The starting design was an 81-residue minibinder that laid two helices across a helix and nearby loops of an acylphosphatase from Candidatus Nealsonbacteria. All structures and effects on binding described here were computed, not measured.

Target sequence: MIFFRRKKEQKQGEEDKSSSSPFAKAREAKEKARAHIFVFGRVQGVLFRENTKKKAEKLGISGWVKNLRDGRVEAVFEGNKPSVEETVNWARKGPIWAKVDDFSVVWEDCRDEFKNFEIRYDL

Starting binder sequence: SKEEIKEVEKIIYALEKEKKEVFDKIQDLVEKLQNGKLSKEEYKAILAEAKRYFEEFERIDRKLKREVKKRKRLQKELKAQ

The predicted pose of the binder on its target:
């Protein structure tokens, strides 16, 4: 009885299995993700860290970014999965004067480890 | 001491604020470079201005790195007591 009523109420939207369903997009938006990235190339001295922080704060991403002594940029992003994915995709190119020669990403389980997004220094 | 750490934290906060102001100026100049229909002379002038702000940004960032290192050293010394 109740199961039958739920099916009739779900006729709105006429969703199929495609990823464009409003309900699939809403559920995906709540899913948390964590990405750990390394960026190599002309990526220091081009405001990479600052632009990463700007992007992360706009999208509600927590984590950190830092310059490494070997010339790479390292970052960790935590947040809603679509927002983390957008931030990672942005980082593949970086800001206007960056030249990314190599990029790696490792997707990890989200730990809710961070309260904000910060720039760190490799000391 | 805890007092030294608090003073360094005040300096860090001020430097981060200065760095943000300079960063925002650079981003305004970058936007002009990206979206404007600029003459060669206008483009060159805006680029030169951005270079000067990049240099200021780098000076602030170097100071900030030194103060962060100092804070870490002071925190380590306090824990060793």
């Amino acid at each position: 009885m109740i199961f039958f009523r739920r099916k009739k109420e779900q006729k709105q939207g006429e969703e199929d299995k495609s990823s464009s369903s409003p309900f699939a997009k809403a559920r995906e938006a709540k899913e948390k993700a964590r990405a750990h990235i390394f960026v190599f190339g002309r990526v220091q001295g081009v405001l990479f860290r600052e632009n990463t922080k700007k992007k992360a704060e706009k999208l509600g991403i927590s984590g950190w970014v830092k310059n490494l002594r070997d010339g790479r940029v390292e970052a960790v992003f935590e947040g809603n999965k679509p927002s983390v994915e957008e931030t990672v995709n942005w980082a593949r190119k970086g800001p206007i004067w960056a030249k990314v020669d190599d990029f790696s990403v490792v997707w990890e389980d989200c730990r809710d480890e961070f309260k904000n997004f910060e720039i760190r220094y490799d000391l | 001491s805890k007092e030294e750490i608090k003073e360094v934290e005040k300096i860090i906060y001020a430097l981060e604020k200065e760095k943000k102001e300079v960063f925002d100026k650079i981003q305004d100049l970058v936007e002009k470079l990206q979206n404007g229909k600029l003459s060669k002379e206008e483009y060159k002038a805006i680029l030169a201005e951005a270079k000067r702000y990049f240099e200021e940004f780098e000076r602030i960032d170097r100071k900030l790195k030194r103060e962060v290192k100092k804070r870490k050293r002071l925190q380590k010394e306090l824990k060793a007591q």

In the middle of the interface, the binder's F23, I26, F54 and F57 gathered around target L47. To one side, binder V30, L33 and F54 met target W97. To the other, binder D61, L64, K65 and V68 lined up against target Y121, with D61 also forming a salt bridge to target R49. Each mutant was made from and compared with the baseline, the best design up to that point.

The first mutant, I26V with F54M, L64Y and K72R, was predicted to leave binding about the same. The valine reached target W97, while the methionine and tyrosine kept their predecessors' partners. Small gains may have been offset by losses, including binder K19's salt bridge to target E50.

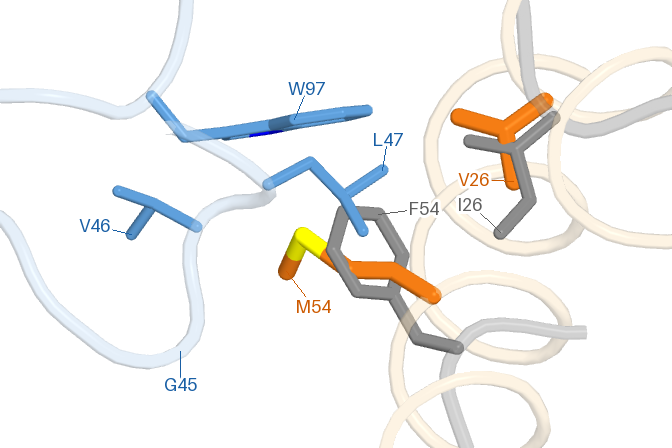
F54M and I26V near target L47 and W97, with old side chains in gray, new ones in orange and target residues in blue. These views use one predicted model apiece and draw its polar contacts as dashes; the text follows the consensus of the predictions, so the two can differ.

Together, F23Y, V30Y, F54L and F57N were predicted to weaken binding. The tyrosines added hydrogen bonds to target N51 and W97, but the leucine lost touch with target W97 and the asparagine with target E50. The new bonds perhaps could not repay the lost aromatic packing.

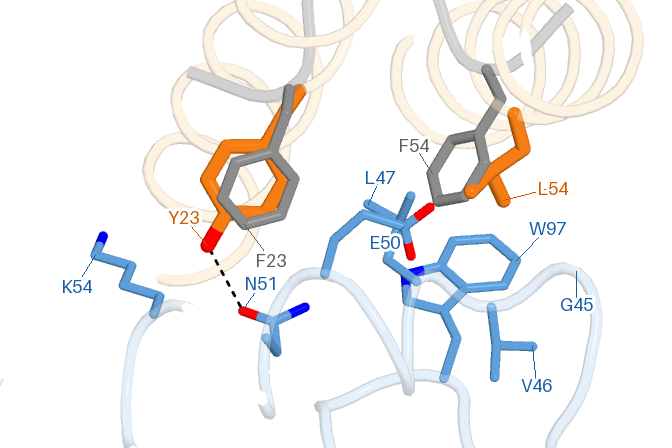
F23Y and F54L beside target L47, N51 and W97.

Combining F23I, F54E, D61Q and L64D was predicted to impair binding severely. This mutant could not be placed reliably on the target. Putting acids at two hydrophobic contacts while removing the charge paired with target R49 offered a plausible explanation.

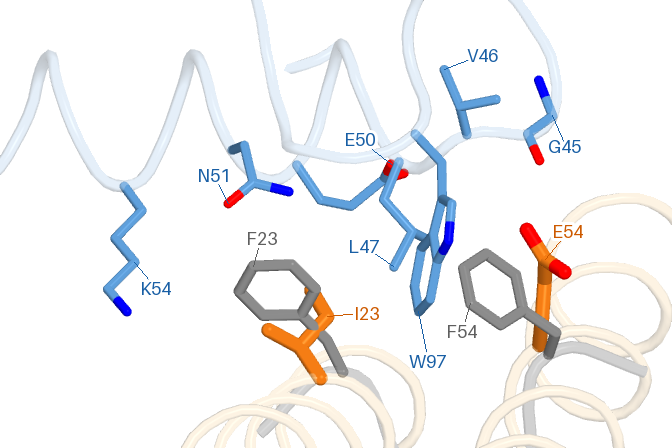
F54E and F23I laid onto the baseline's pose, near target L47, N51 and W97.

L33N, F54W, L64M and V68I were predicted to weaken binding greatly, again leaving the pose uncertain. The original residues had touched target V46, L47, W97 and Y121, so the damage could not be traced to one site.

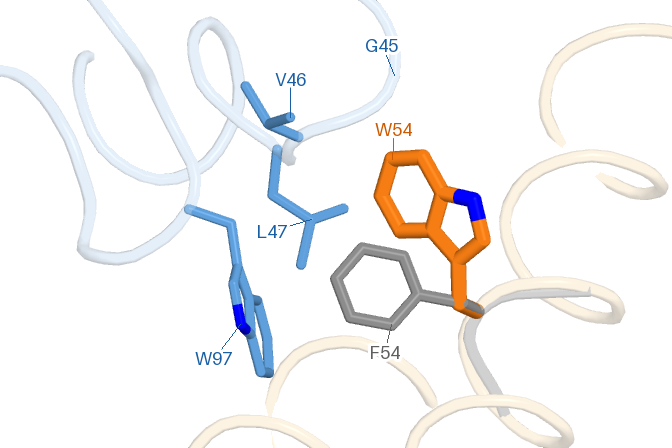
F54W superimposed on the baseline's pose, by target V46, L47 and W97.

The pair F54I and E58N was predicted to strengthen binding and became the baseline. The isoleucine gave up target V46 and L47 but kept W97. Where the glutamate had only grazed target G45, the asparagine settled against it and hydrogen-bonded to its backbone. Glycine leaves its backbone accessible, which probably suited a short, neutral amide, though neither change was tested alone.

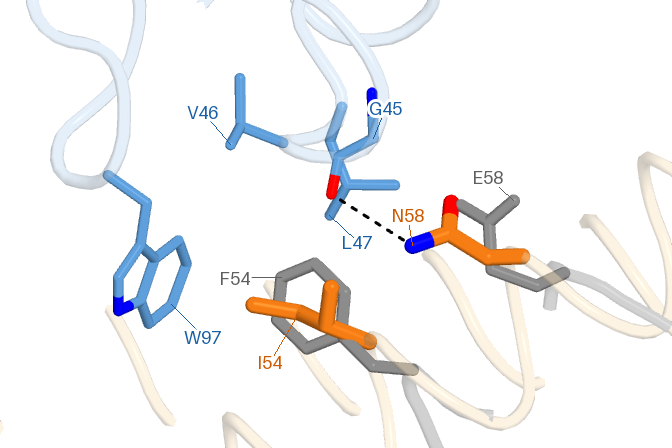
F54I and E58N with target G45, V46, L47 and W97.

With A50W and I54K, binding was predicted to weaken sharply, and no dependable pose emerged. Both replaced residues had rested on target W97. A tryptophan may have been too large for the alanine's space, but its effect could not be separated from the lysine's.

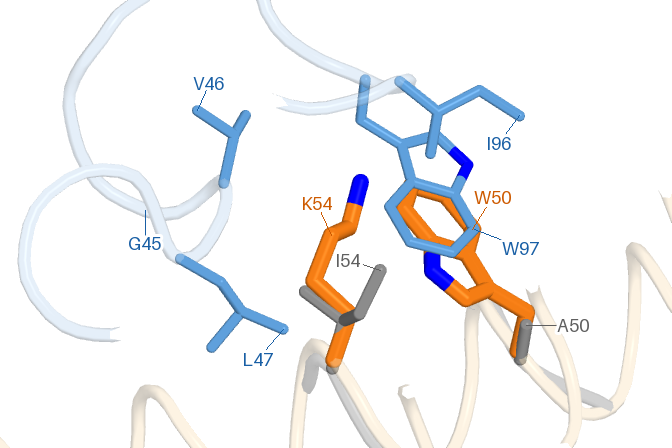
A50W and I54K placed on the baseline's pose, near target I96 and W97.

F23Y plus K69R made little difference to predicted binding. The tyrosine gained a hydrogen bond to target N51 and lost contact with target K54, apparently an even trade. The arginine, like the lysine before it, only brushed target L123.

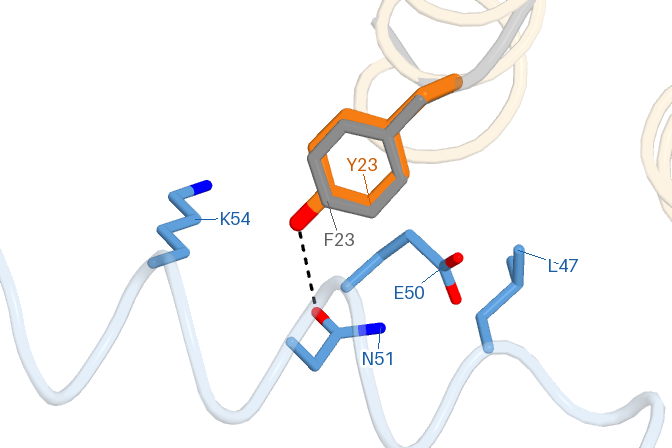
F23Y among target L47, E50, N51 and K54.

Q27E and I54L were predicted to keep binding roughly level. The glutamate exchanged a hydrogen bond to target N51 for a salt bridge to target K54, and the leucine touched target L47 as well as W97. The new charge pair thus came with no evident net benefit.

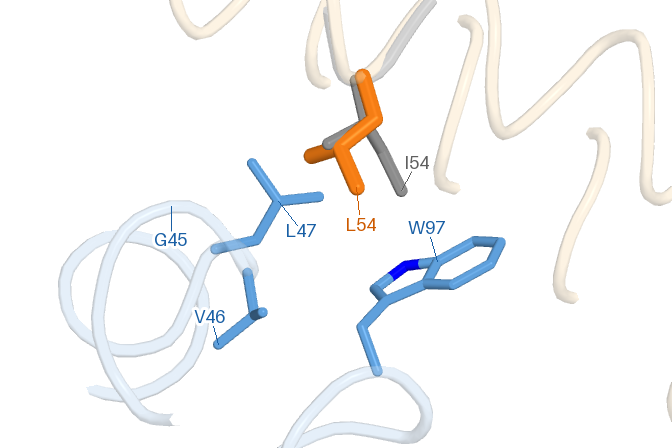
I54L next to target L47 and W97.

I60L and V68L were predicted to improve binding, and both joined the baseline. Binder position 60 had no lasting target contact before or after. At binder position 68, the longer leucine kept target Y121 and also reached L123. That broader hydrophobic contact was the more visible explanation, although an indirect contribution from I60L remained possible.

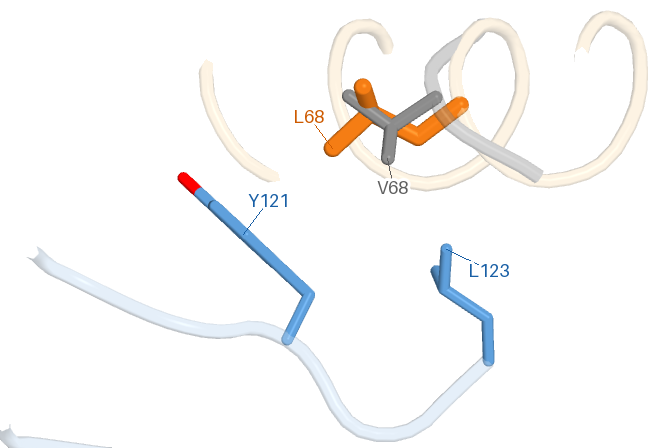
V68L beside target Y121 and L123.

A mutant carrying I54F, D61E, L64G and K65R was predicted to impair binding heavily. The phenylalanine made wider contacts and the glutamate preserved the salt bridge to target R49, but binder positions 61, 64 and 65 all stopped packing against target Y121. Binder N58 also lost its hold on target G45. Keeping the charge pair seemingly could not make up for uncovering the tyrosine ring, and glycine may have loosened the helix too.

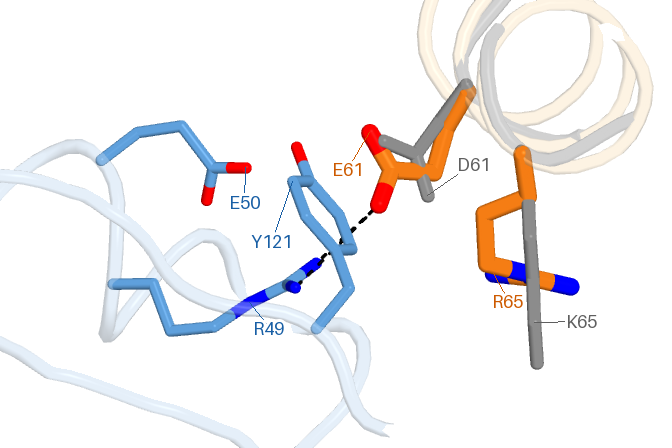
D61E and K65R near target R49, E50 and Y121, with the old binder laid onto the new pose.

After I54M and K72L, predicted binding stayed much as it was. The flexible methionine added contacts with target V46 and L47, and the leucine lay against target L123 as the lysine had. Touching more of the target did not by itself bring a gain.

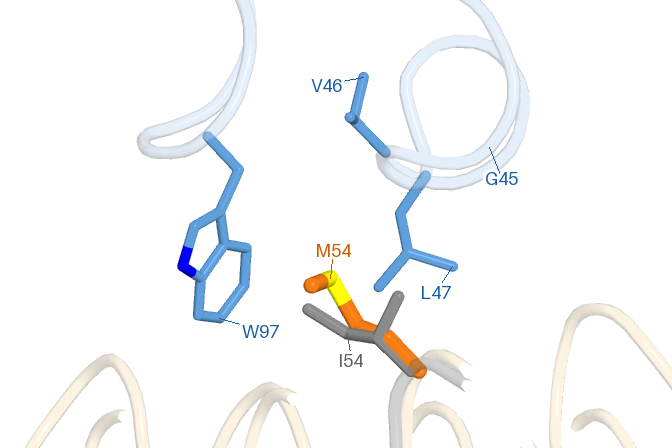
I54M with target V46, L47 and W97.

F23A, N58S, D61E and L68E were predicted to weaken binding drastically, with no trustworthy placement on the target. The alanine removed a ring that had spanned target L47, E50, N51 and K54, while L68E put a charge where leucine had covered target Y121 and L123. Either could have been costly, as could disturbing the bonds to target G45 and R49.

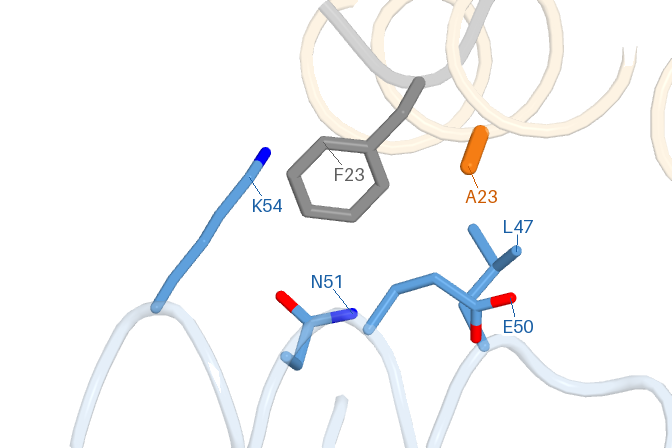
F23A facing target L47, E50, N51 and K54.

V30K with F57L was predicted to impair binding greatly, and the mutant's position was unresolved. The valine had touched target W97, and the phenylalanine target L47 and E50. A long, charged side chain at one site and a missing ring at the other may have spoiled that fit.

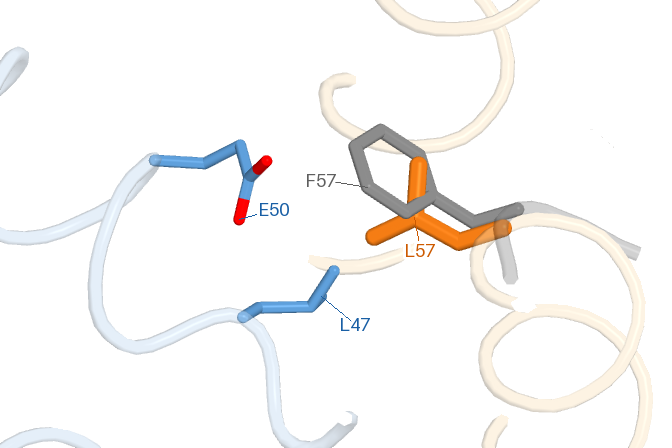
F57L overlaid on the baseline's pose, beside target L47 and E50.

Q27F and I54K were predicted to have little effect on binding. The phenylalanine traded the hydrogen bond to target N51 for packing against target K54. The binder's new lysine lay along target L47 and W97, presumably using its hydrocarbon stem. Its acceptance here suggested that A50W had been the larger problem in the earlier pairing.

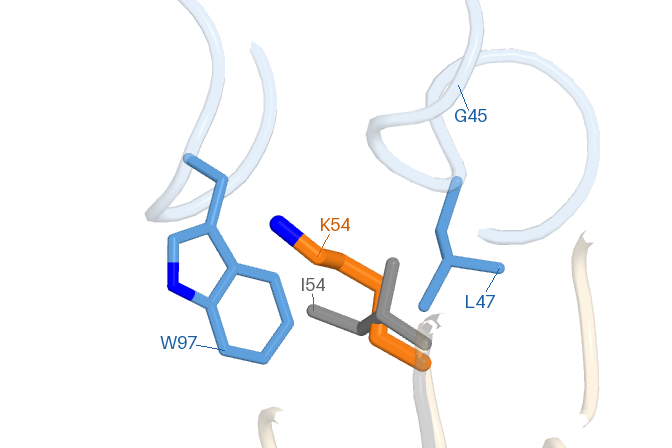
I54K near target G45, L47 and W97.

N58E and L68V, both returns to starting residues, were predicted to weaken binding. The glutamate still touched target G45 but lacked the backbone hydrogen bond, and the valine fell short of target L123. This supported the idea that at least one of those interactions mattered.

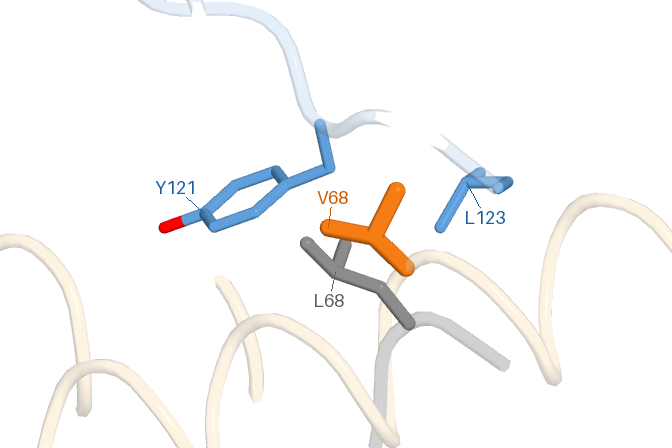
L68V alongside target Y121 and L123.

For V30M and D61L, binding was predicted to weaken steeply, and no reliable complex was obtained. Leucine could supply neither the aspartate's salt bridge to target R49 nor its hydrogen bond to target Y121. The methionine, replacing a compact contact with target W97, may also have contributed.

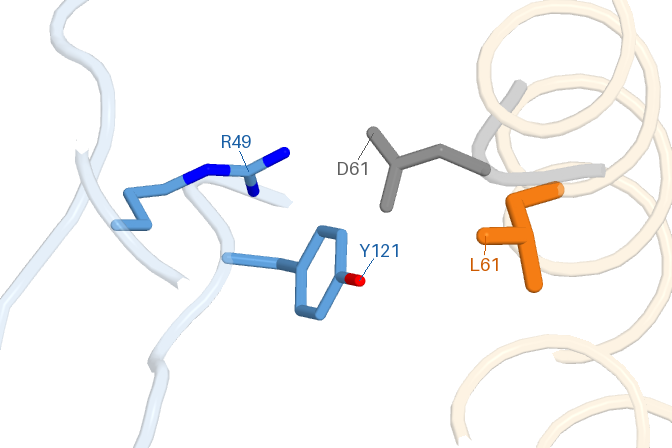
D61L set onto the baseline's pose, by target R49 and Y121.

E16R, I26V, V30A and K65Y were predicted to strengthen binding and were carried forward. The tyrosine kept the lysine's contact with target Y121, added L123 and hydrogen-bonded to the backbone of target D122. The valine picked up target W97 while the alanine retained it, and binder L33 and Q34 regained target W97 and I96, respectively, perhaps because smaller neighbors let the helix sit closer. Binder position 16 made no stable target contact in either form. Credit belonged to the group as a whole.

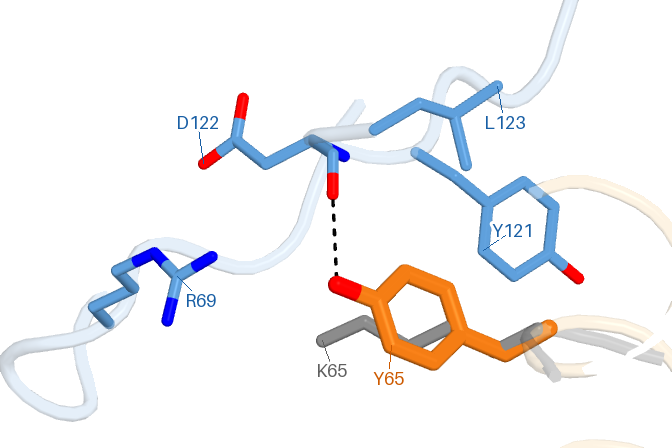
K65Y with target R69, Y121, D122 and L123.

That mutant was the best design overall and was predicted to bind far better than the start. It carried E16R, I26V, V30A, F54I, E58N, I60L, K65Y and V68L.

Final binder sequence: SKEEIKEVEKIIYALRKEKKEVFDKVQDLAEKLQNGKLSKEEYKAILAEAKRYIEEFNRLDRKLYRELKKRKRLQKELKAQ

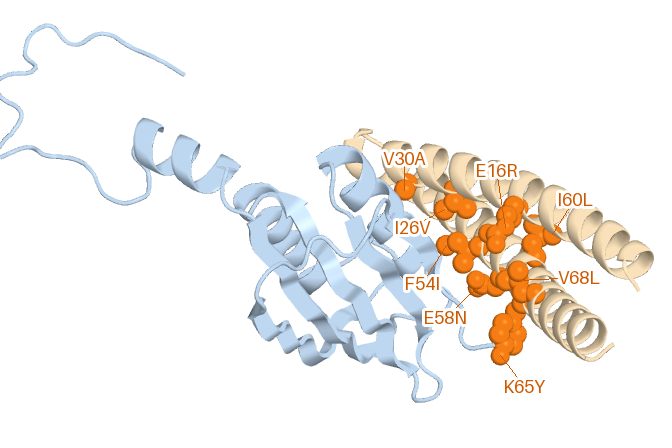
The final complex, with the target in pale blue, the binder in pale orange and side chains that differ from the start as orange spheres.

The predictions favored a binder that covered target L47, W97 and Y121 with well-fitted hydrophobic side chains and hydrogen-bonded to the neighboring loop backbones. Over target L47, that meant aromatic rings at binder positions 23 and 57. Around target W97, it meant small residues such as binder V26, A30 and A50, with isoleucine at binder position 54, where leucine, methionine and even lysine were also tolerated. Along target Y121 and L123, the preferred binder set was L64, Y65 and L68. The favored polar partners were binder N58 for the backbone of target G45, binder D61 for target R49 and Y121, and binder Y65 for the backbone of target D122, while binder position 27 accepted varied chemistry.

Because changes always came in groups, the cautions are inferences. The predictions disfavored combinations that removed the binder's ring at 23 or 57, replaced its D61, put tryptophan at its positions 50 or 54, or introduced acids at its packing positions 54, 64 and 68.